Side-chain replacements in a nanobody against an Acidithiobacillaceae thioredoxin domain

The starting design is a nanobody (VHH) modelled against a thioredoxin domain-containing protein from Acidithiobacillaceae, with all three CDRs meeting a surface of helices, strands and loops.

Target sequence: MVQKVSELGFWQRMSESRDWVILFFSSAGCASCKHWRRLLSEYERQRSDLVVWEVDAGIDMGLTREFEVYHLPALFLFRDGRYQRPIQVEARLPALDAWLKAREQWPAEELP

Starting binder sequence: ELQLVESGGGLVQAGGSLTVSCAASGDISYVRVYGWSRQAPGKERELVAEISIDGGKWYADTVKGRFTISRDNAKNTLYLQMNSLKPEDTAMYYCAAFTLKGNLATPHWGQGTQVTVSG

This is the structural model for those sequences.
């Protein structure tokens, strides 16, 4: 189940994480975000080492600005509290899974 | 290394006010957010307030409207002004800093300062 998170406590929660985290920026008026939410919920069920954190870009403007989110949905990957890279892949579960697995050993990118 | 030292705790009557302080020293260049958490005996630590390096402020619902977080950038000192104090605000108050260095989010905690609200 995709967990909603807010600016309050975000960095504390990230610092305590030992998972793969997909950080998912969305809004209520974003139709493609509804599809992504369904897909990410299913993926989270398939992987016990991965969680999805959803940020409402219309409410949590500090995080939205921090990650320079200009278009929704936006997705970012963390591992063990360490930022990895933006996720740019088709909204299909096999594509997301293959994308992530291919990059698990790649060096992290600089945070935007 | 990054150090956080709290001060200003004490005994205060219900309805009163108190300000606690946290001096930050050492390597603060990677701090993304400072905050205050509290822990009452037998309870889990609770995040009370946060302030980002760019000045954004957030409060837990339990203290919103009564507590104010602020930071003096020149002195690298974090403050929590607590008004209209209640007995349930009694706790050890911890200063926190959360850094992002080498893309890794890392917590840093102070030793705590005790706030006791009687009445």
């Amino acid at each position: 189940m995709v967990q909603k998170v807010s600016e309050l406590g975000f960095w504390q929660r990230m610092s305590e994480s030992r998972d793969w985290v997909i950080l998912f920026f969305s809004s209520a008026g974003c139709a493609s975000c509804k599809h992504w939410r369904r897909l990410l919920s299913e993926y989270e069920r398939q992987r016990s080492d991965l969680v999805v954190w959803e940020v409402d870009a219309g409410i949590d403007m500090g995080l939205t600005r921090e990650f320079e989110v200009y278009h929704l949905p936006a997705l970012f990957l963390f591992r063990d509290g360490r930022y990895q890279r933006p996720i740019q892949v088709e909204a299909r579960l096999p594509a997301l899974d293959a994308w992530l697995k291919a990059r698990e050993q790649w060096p992290a990118e600089e945070l935007p | 290394e990054l150090q956080l030292v709290e001060s200003g705790g004490g005994l205060v009557q219900a309805g009163g006010s108190l300000t606690v302080s946290c001096a930050a020293s050492g390597d603060i260049s990677y701090v993304r957010v400072y905050g205050w958490s509290r822990q009452a005996p037998g309870k889990e630590r609770e995040l009370v307030a946060e302030i980002s390096i760019d000045g954004g402020k957030w409060y837990a619902d339990t203290v919103k409207g009564r507590f104010t977080i602020s930071r003096d950038n020149a002195k690298n000192t974090l403050y929590l002004q607590m008004n209209s104090l209640k007995p349930e605000d009694t706790a050890m108050y911890y200063c926190a800093a959360f850094t992002l260095k080498g893309n890794l989010a890392t917590p840093h905690w102070g030793q705590g300062t005790q706030v006791t609200v009687s009445g």

Numbering is sequential along each chain and follows no antibody scheme. The binder's R32, V33, F98, L100 and A105 gather around target W11, while binder residues 102 to 105 in CDR3 run alongside target G81 to Y83. CDR2 meets target E7 to G9 and forms a salt bridge with target R65. All structures and binding changes are computed predictions, and none has been measured. Each round alters the best design so far, called the incumbent, and is compared with it.

In round 1, R32G sharply lowers predicted binding. The CDR1 arginine rests against target W11 and E66 and forms a salt bridge with the latter. Glycine can supply neither packing nor charge, which may be why the variant has no reliable placement on the target.

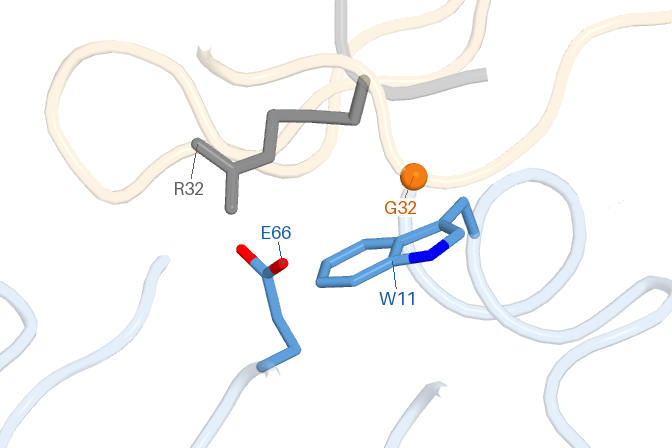
R32G near target W11 and E66, with the old side chain in gray, the new one in orange and target residues in blue. The close-ups each come from a single predicted structure, whose polar contacts are dashed; some don't hold up in repeat predictions, and the text doesn't count them.

If we introduce V33M/G102Y in round 2, predicted binding stays about the same. Methionine keeps the valine's contact with target W11 and also reaches E7. Tyrosine retains the hydrogen bond to target R82, which uses the binder's backbone and so needs no particular side chain. The pair brings no clear benefit and is not kept.

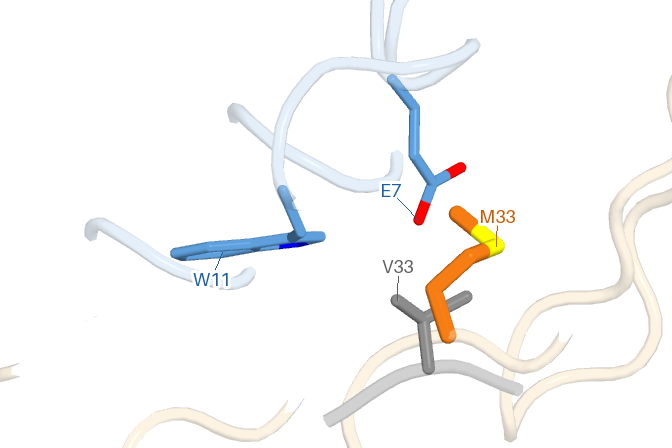
V33M beside target E7 and W11.

Applied to this binder in round 3, A105G is predicted to be highly detrimental. The CDR3 alanine nestles against target W11, M14 and S15, and its backbone pairs with that of target G81. The glycine variant cannot be placed with confidence. Removing the methyl group plausibly leaves a gap and loosens the loop.

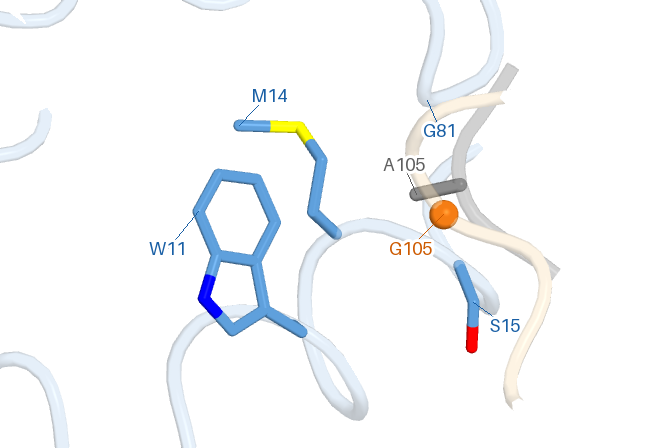
A105G among target W11, M14, S15 and G81.

Round 4 sets N103M against the incumbent, and predicted binding is much weaker. The CDR3 asparagine lies against target Y83, pairs with it backbone to backbone, and also hydrogen bonds to the main chain of target Y83 and E109. Methionine is longer and lacks the amide, so it may fit poorly here, although its own contacts are too uncertain to describe.

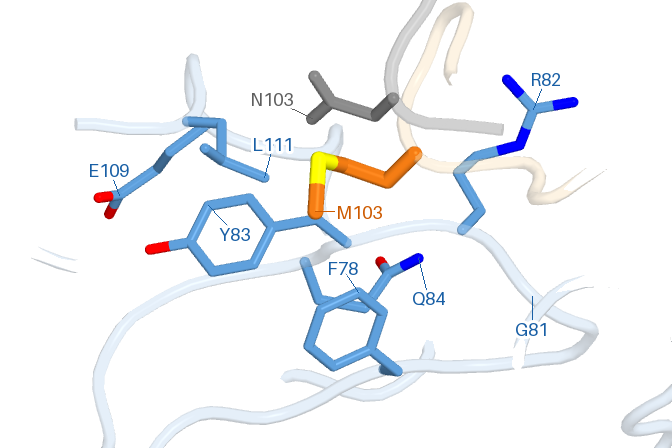
N103M, laid onto the earlier design's pose, near target R82, Y83, E109 and L111.

Following L104N in round 5, the modelled complex is far less stable. The CDR3 leucine covers target G81 and R82, whereas the variant settles into no dependable arrangement. A shorter, polar amide is probably a poor substitute for a hydrocarbon surface against these residues.

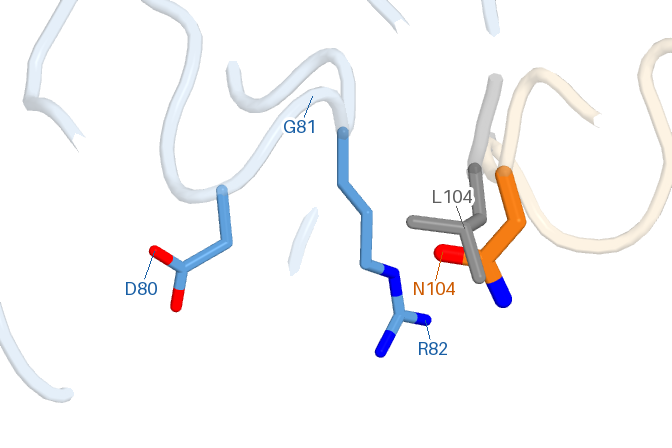
L104N next to target D80, G81 and R82.

In round 6, R32H keeps predicted binding steady. Histidine still touches target W11 and E66, and a hydrogen bond to E66 takes the place of the salt bridge. This suggests that packing with a polar link is sufficient, even without a full positive charge. The incumbent keeps its arginine.

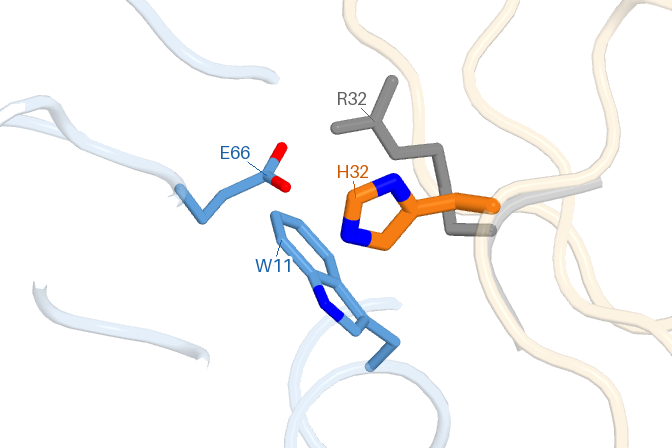
R32H with target W11 and E66.

If we introduce R32W in round 7, we see much looser predicted binding. No trustworthy interface emerges to replace the arginine's contacts with target W11 and E66. Since histidine is tolerated, a ring as such is unlikely to be the problem. The larger indole may be unable to fit while keeping a polar link to the glutamate.

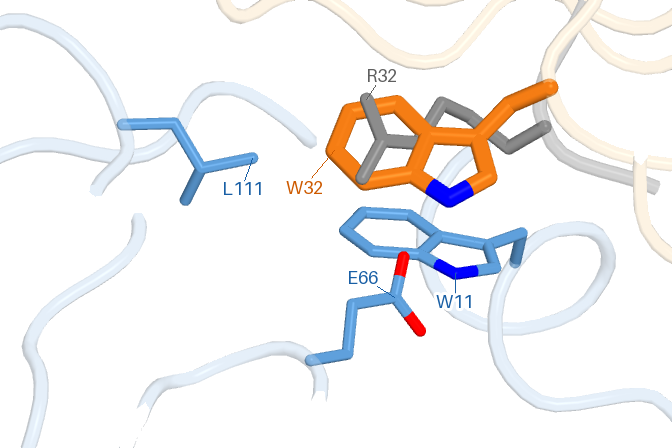
R32W near target W11, E66 and L111.

Applied in round 8, L104W/A105Y is predicted to harm binding severely. Two large aromatics replace the leucine on target G81 and R82 and the alanine on target W11, M14 and S15, and the binder's position becomes uncertain. Crowding is a reasonable inference, but neither replacement can be blamed individually.

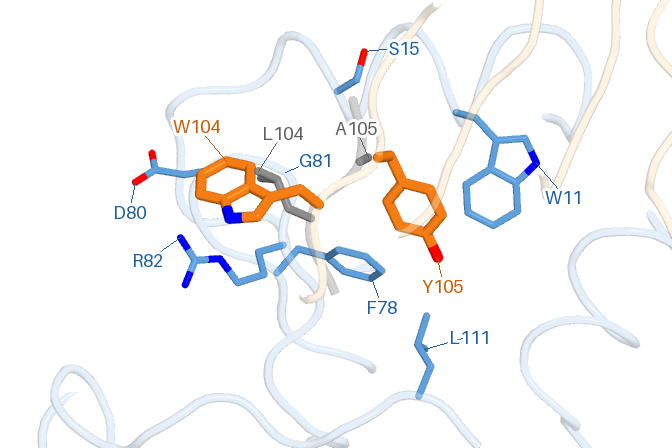
L104W/A105Y with target W11, S15, F78, G81 and R82.

Round 9 compares N103G with the incumbent, and predicted binding is stronger. Glycine gives up the asparagine's packing on target Y83 and its side-chain bonds to target Y83 and E109, yet preserves the backbone pairing with Y83. The contacts alone do not explain the gain, though glycine's flexibility may let that pairing form with less strain. N103G is carried forward.

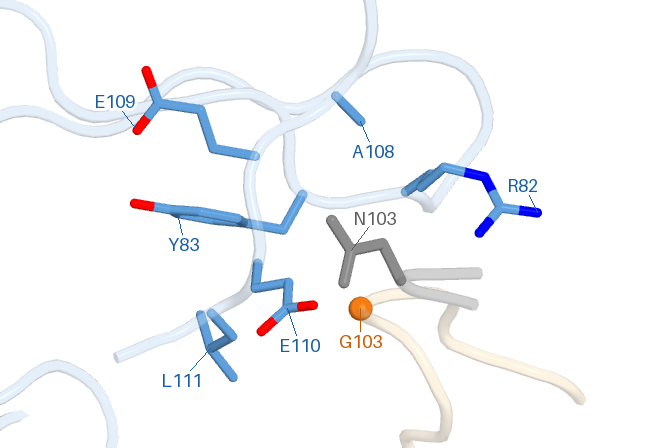
N103G near target R82, Y83, E109 and L111.

Following W58G/K101P in round 10, the complex is predicted to be about equally stable. The CDR2 tryptophan leans on target L8, which glycine only grazes. In CDR3, the lysine has no consistent partner, and proline just brushes target R82. The tryptophan's packing may be dispensable, or the two effects may cancel. Neither replacement is kept.

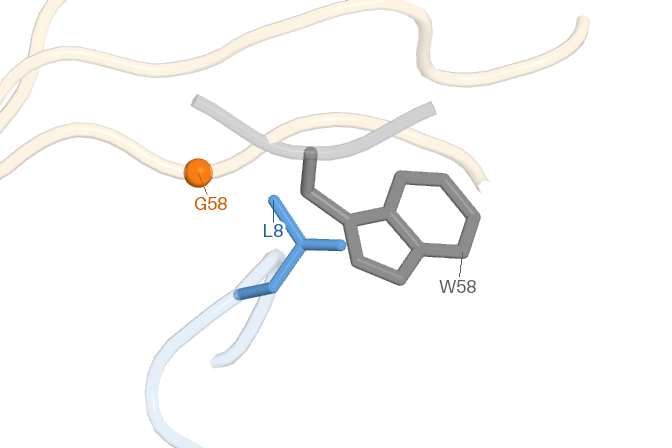
W58G beside target L8.

In round 11, E50D leaves predicted binding essentially unchanged. The CDR2 glutamate hydrogen bonds to the backbone of target G9, and aspartate preserves that bond while resting against target L8. Either length of acidic side chain appears to serve, and the glutamate stays.

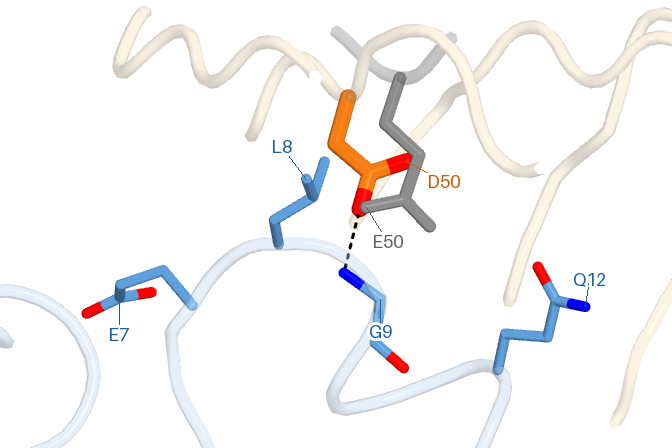
E50D with target E7, L8, G9 and Q12.

If we introduce L100Y in round 12, we see tighter predicted binding. The CDR3 leucine reaches only target W11 and L111, while tyrosine adds target E66, F67 and F78. The ring seems to fill this largely hydrophobic, aromatic pocket more completely, outweighing a lost contact between binder W109 and target Q12. L100Y joins N103G in the incumbent.

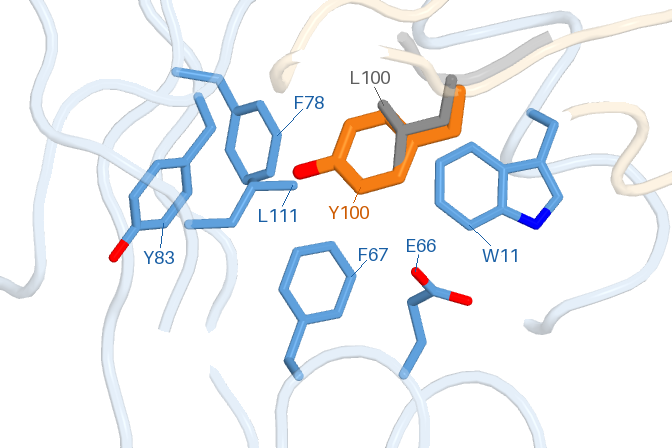
L100Y among target W11, E66, F67, F78 and L111.

Applied to this new incumbent in round 13, Y100F is predicted to benefit binding. Phenylalanine meets the same target residues as tyrosine, and binder L104 slips off target G81, so the contacts offer no direct explanation. The tyrosine hydroxyl has no hydrogen bond to the target, and removing it may spare the cost of burying a polar group. Phenylalanine is carried forward.

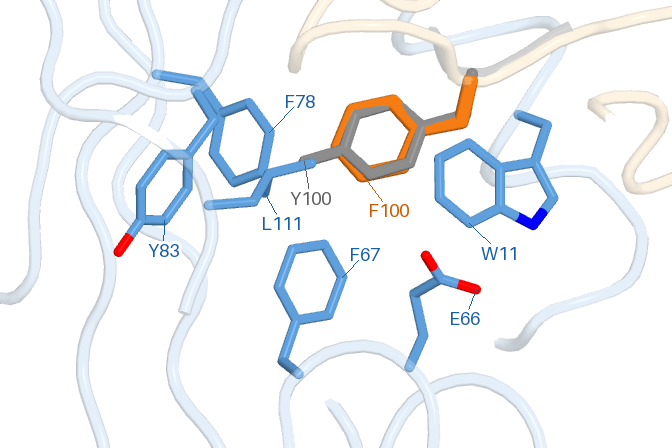
Y100F among target W11, E66, F67, F78 and L111.

Round 14 weighs G103Y against the incumbent, and predicted binding is far weaker. Tyrosine lies against target Y83, but the backbone hydrogen bond that glycine makes with that residue disappears. Together with the methionine result, this suggests that bulk at binder position 103 disrupts a main-chain pairing worth more than added packing.

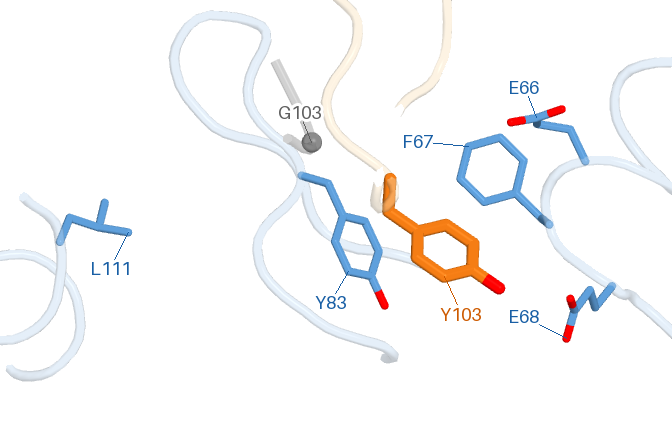
G103Y near target E66, F67, Y83 and L111.

Following F98M in round 15, the modelled complex is less stable. Both side chains at this CDR3 position contact target W11 and Q12, so no lost partner accounts for the decline. A flat, rigid ring may simply fit that surface better than a flexible chain.

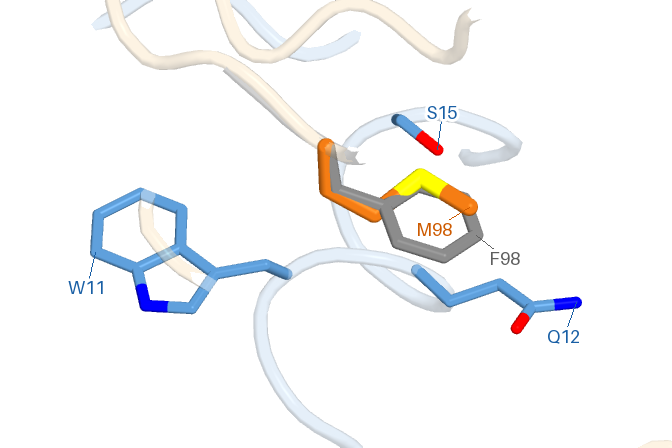
F98M with target W11, Q12 and S15.

In round 16, F98H lowers predicted binding. Histidine maintains the contacts with target W11 and Q12 and adds a hydrogen bond to target S15. That bond apparently does not repay the exchange of a hydrophobic ring for a smaller, more polar one, and the incumbent is unchanged.

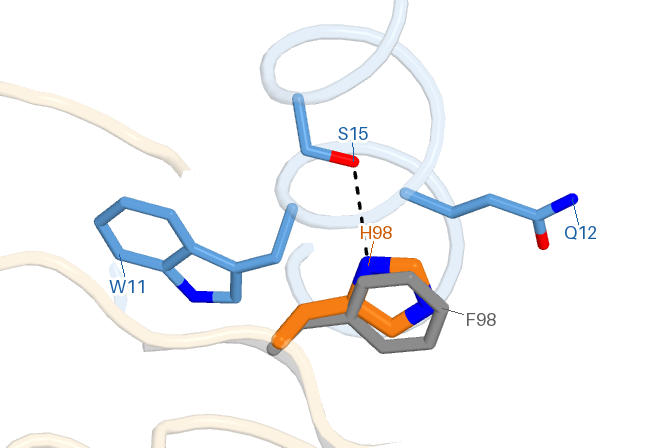
F98H with target W11, Q12 and S15.

If we introduce F98H/P107S in round 17, we see tighter predicted binding. Serine turns the CDR3 proline's packing against target S15 into a hydrogen bond, while histidine sits on target W11 and Q12 without bonding to S15. Elsewhere, binder V33 shifts from target W11 to L8, and binder W109 regains target Q12. Because F98H alone is unfavorable, P107S makes the difference in this pair, perhaps by letting the loop resettle, but its effect alongside phenylalanine is untested. Both replacements are carried forward.

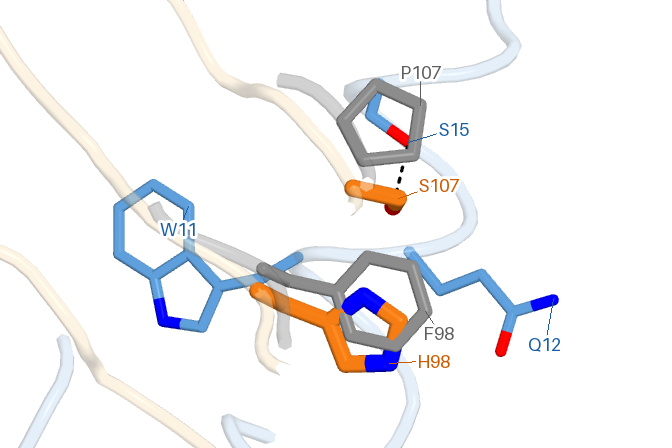
F98H/P107S with target W11, Q12 and S15.

Applied in round 18, F100L is predicted to be detrimental. Leucine holds target W11 and L111 but loses E66, F67 and F78. The binder's L47 and L104 gain contacts with target L8 and G81, respectively, while its V33 leaves target L8 and its H98 leaves target W11. The pocket again appears to prefer a ring, and phenylalanine stays.

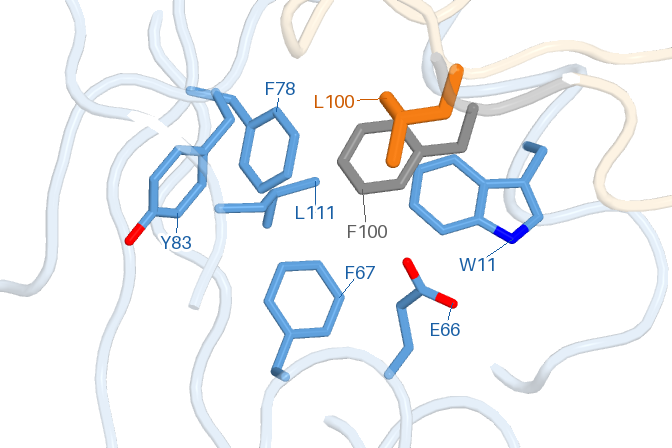
F100L among target W11, E66, F67, F78 and L111.

Round 19 tests A105Q against the incumbent, and predicted binding is much weaker. Alanine fits against target M14 and S15 and pairs with the backbone of target G81, whereas the glutamine variant has no well-defined bound position. Since glycine also fares badly, the site seems to need a methyl group and to have room for little more.

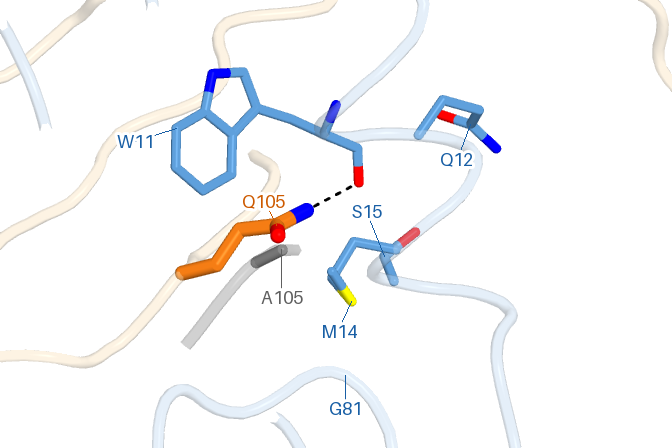
A105Q near target W11, Q12, M14, S15 and G81.

The best design overall is that of round 17, which carries F98H/L100F/N103G/P107S relative to the start. It is predicted to bind far better than the starting design, and its interface is modelled with confidence.

Final binder sequence: ELQLVESGGGLVQAGGSLTVSCAASGDISYVRVYGWSRQAPGKERELVAEISIDGGKWYADTVKGRFTISRDNAKNTLYLQMNSLKPEDTAMYYCAAHTFKGGLATSHWGQGTQVTVSG

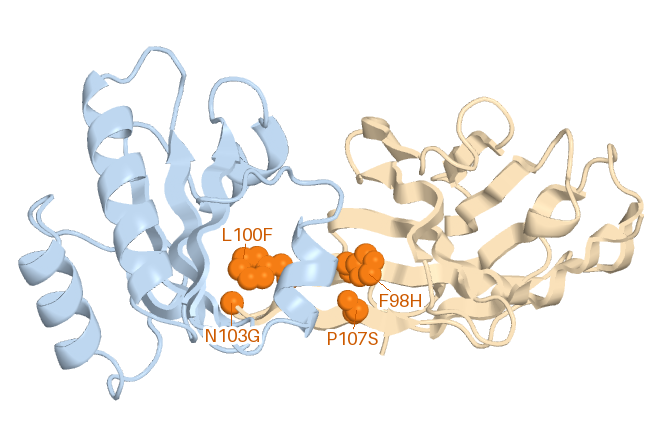
The whole final complex, with the target in pale blue, the binder in pale orange and the side chains that differ from the start as orange spheres.

Against this target, the predictions favor a CDR3 that combines a well-packed aromatic ring with close backbone pairing. Binder position 100 does best with phenylalanine, ahead of tyrosine and leucine, in the pocket formed by target W11, E66, F67, F78 and L111. Glycine at binder position 103 and alanine at 105 suit the main-chain bonds to target Y83 and G81, with the leucine between them lying on target R82. Binder position 98 favors phenylalanine over methionine or histidine when 107 is proline, but histidine together with a serine at 107 that bonds to target S15 does better still.

Outside CDR3, the predictions favor arginine or histidine at binder position 32, touching target W11 and making a polar link to E66, and they accept either acidic residue at binder position 50 against the backbone of target G9. In the binder, they argue against glycine or tryptophan at 32, bulky side chains at 103, asparagine at 104, and either shrinking or enlarging the alanine at 105. An added hydrogen bond or packing contact does not ensure better predicted binding, particularly when it comes at the expense of the backbone pairing.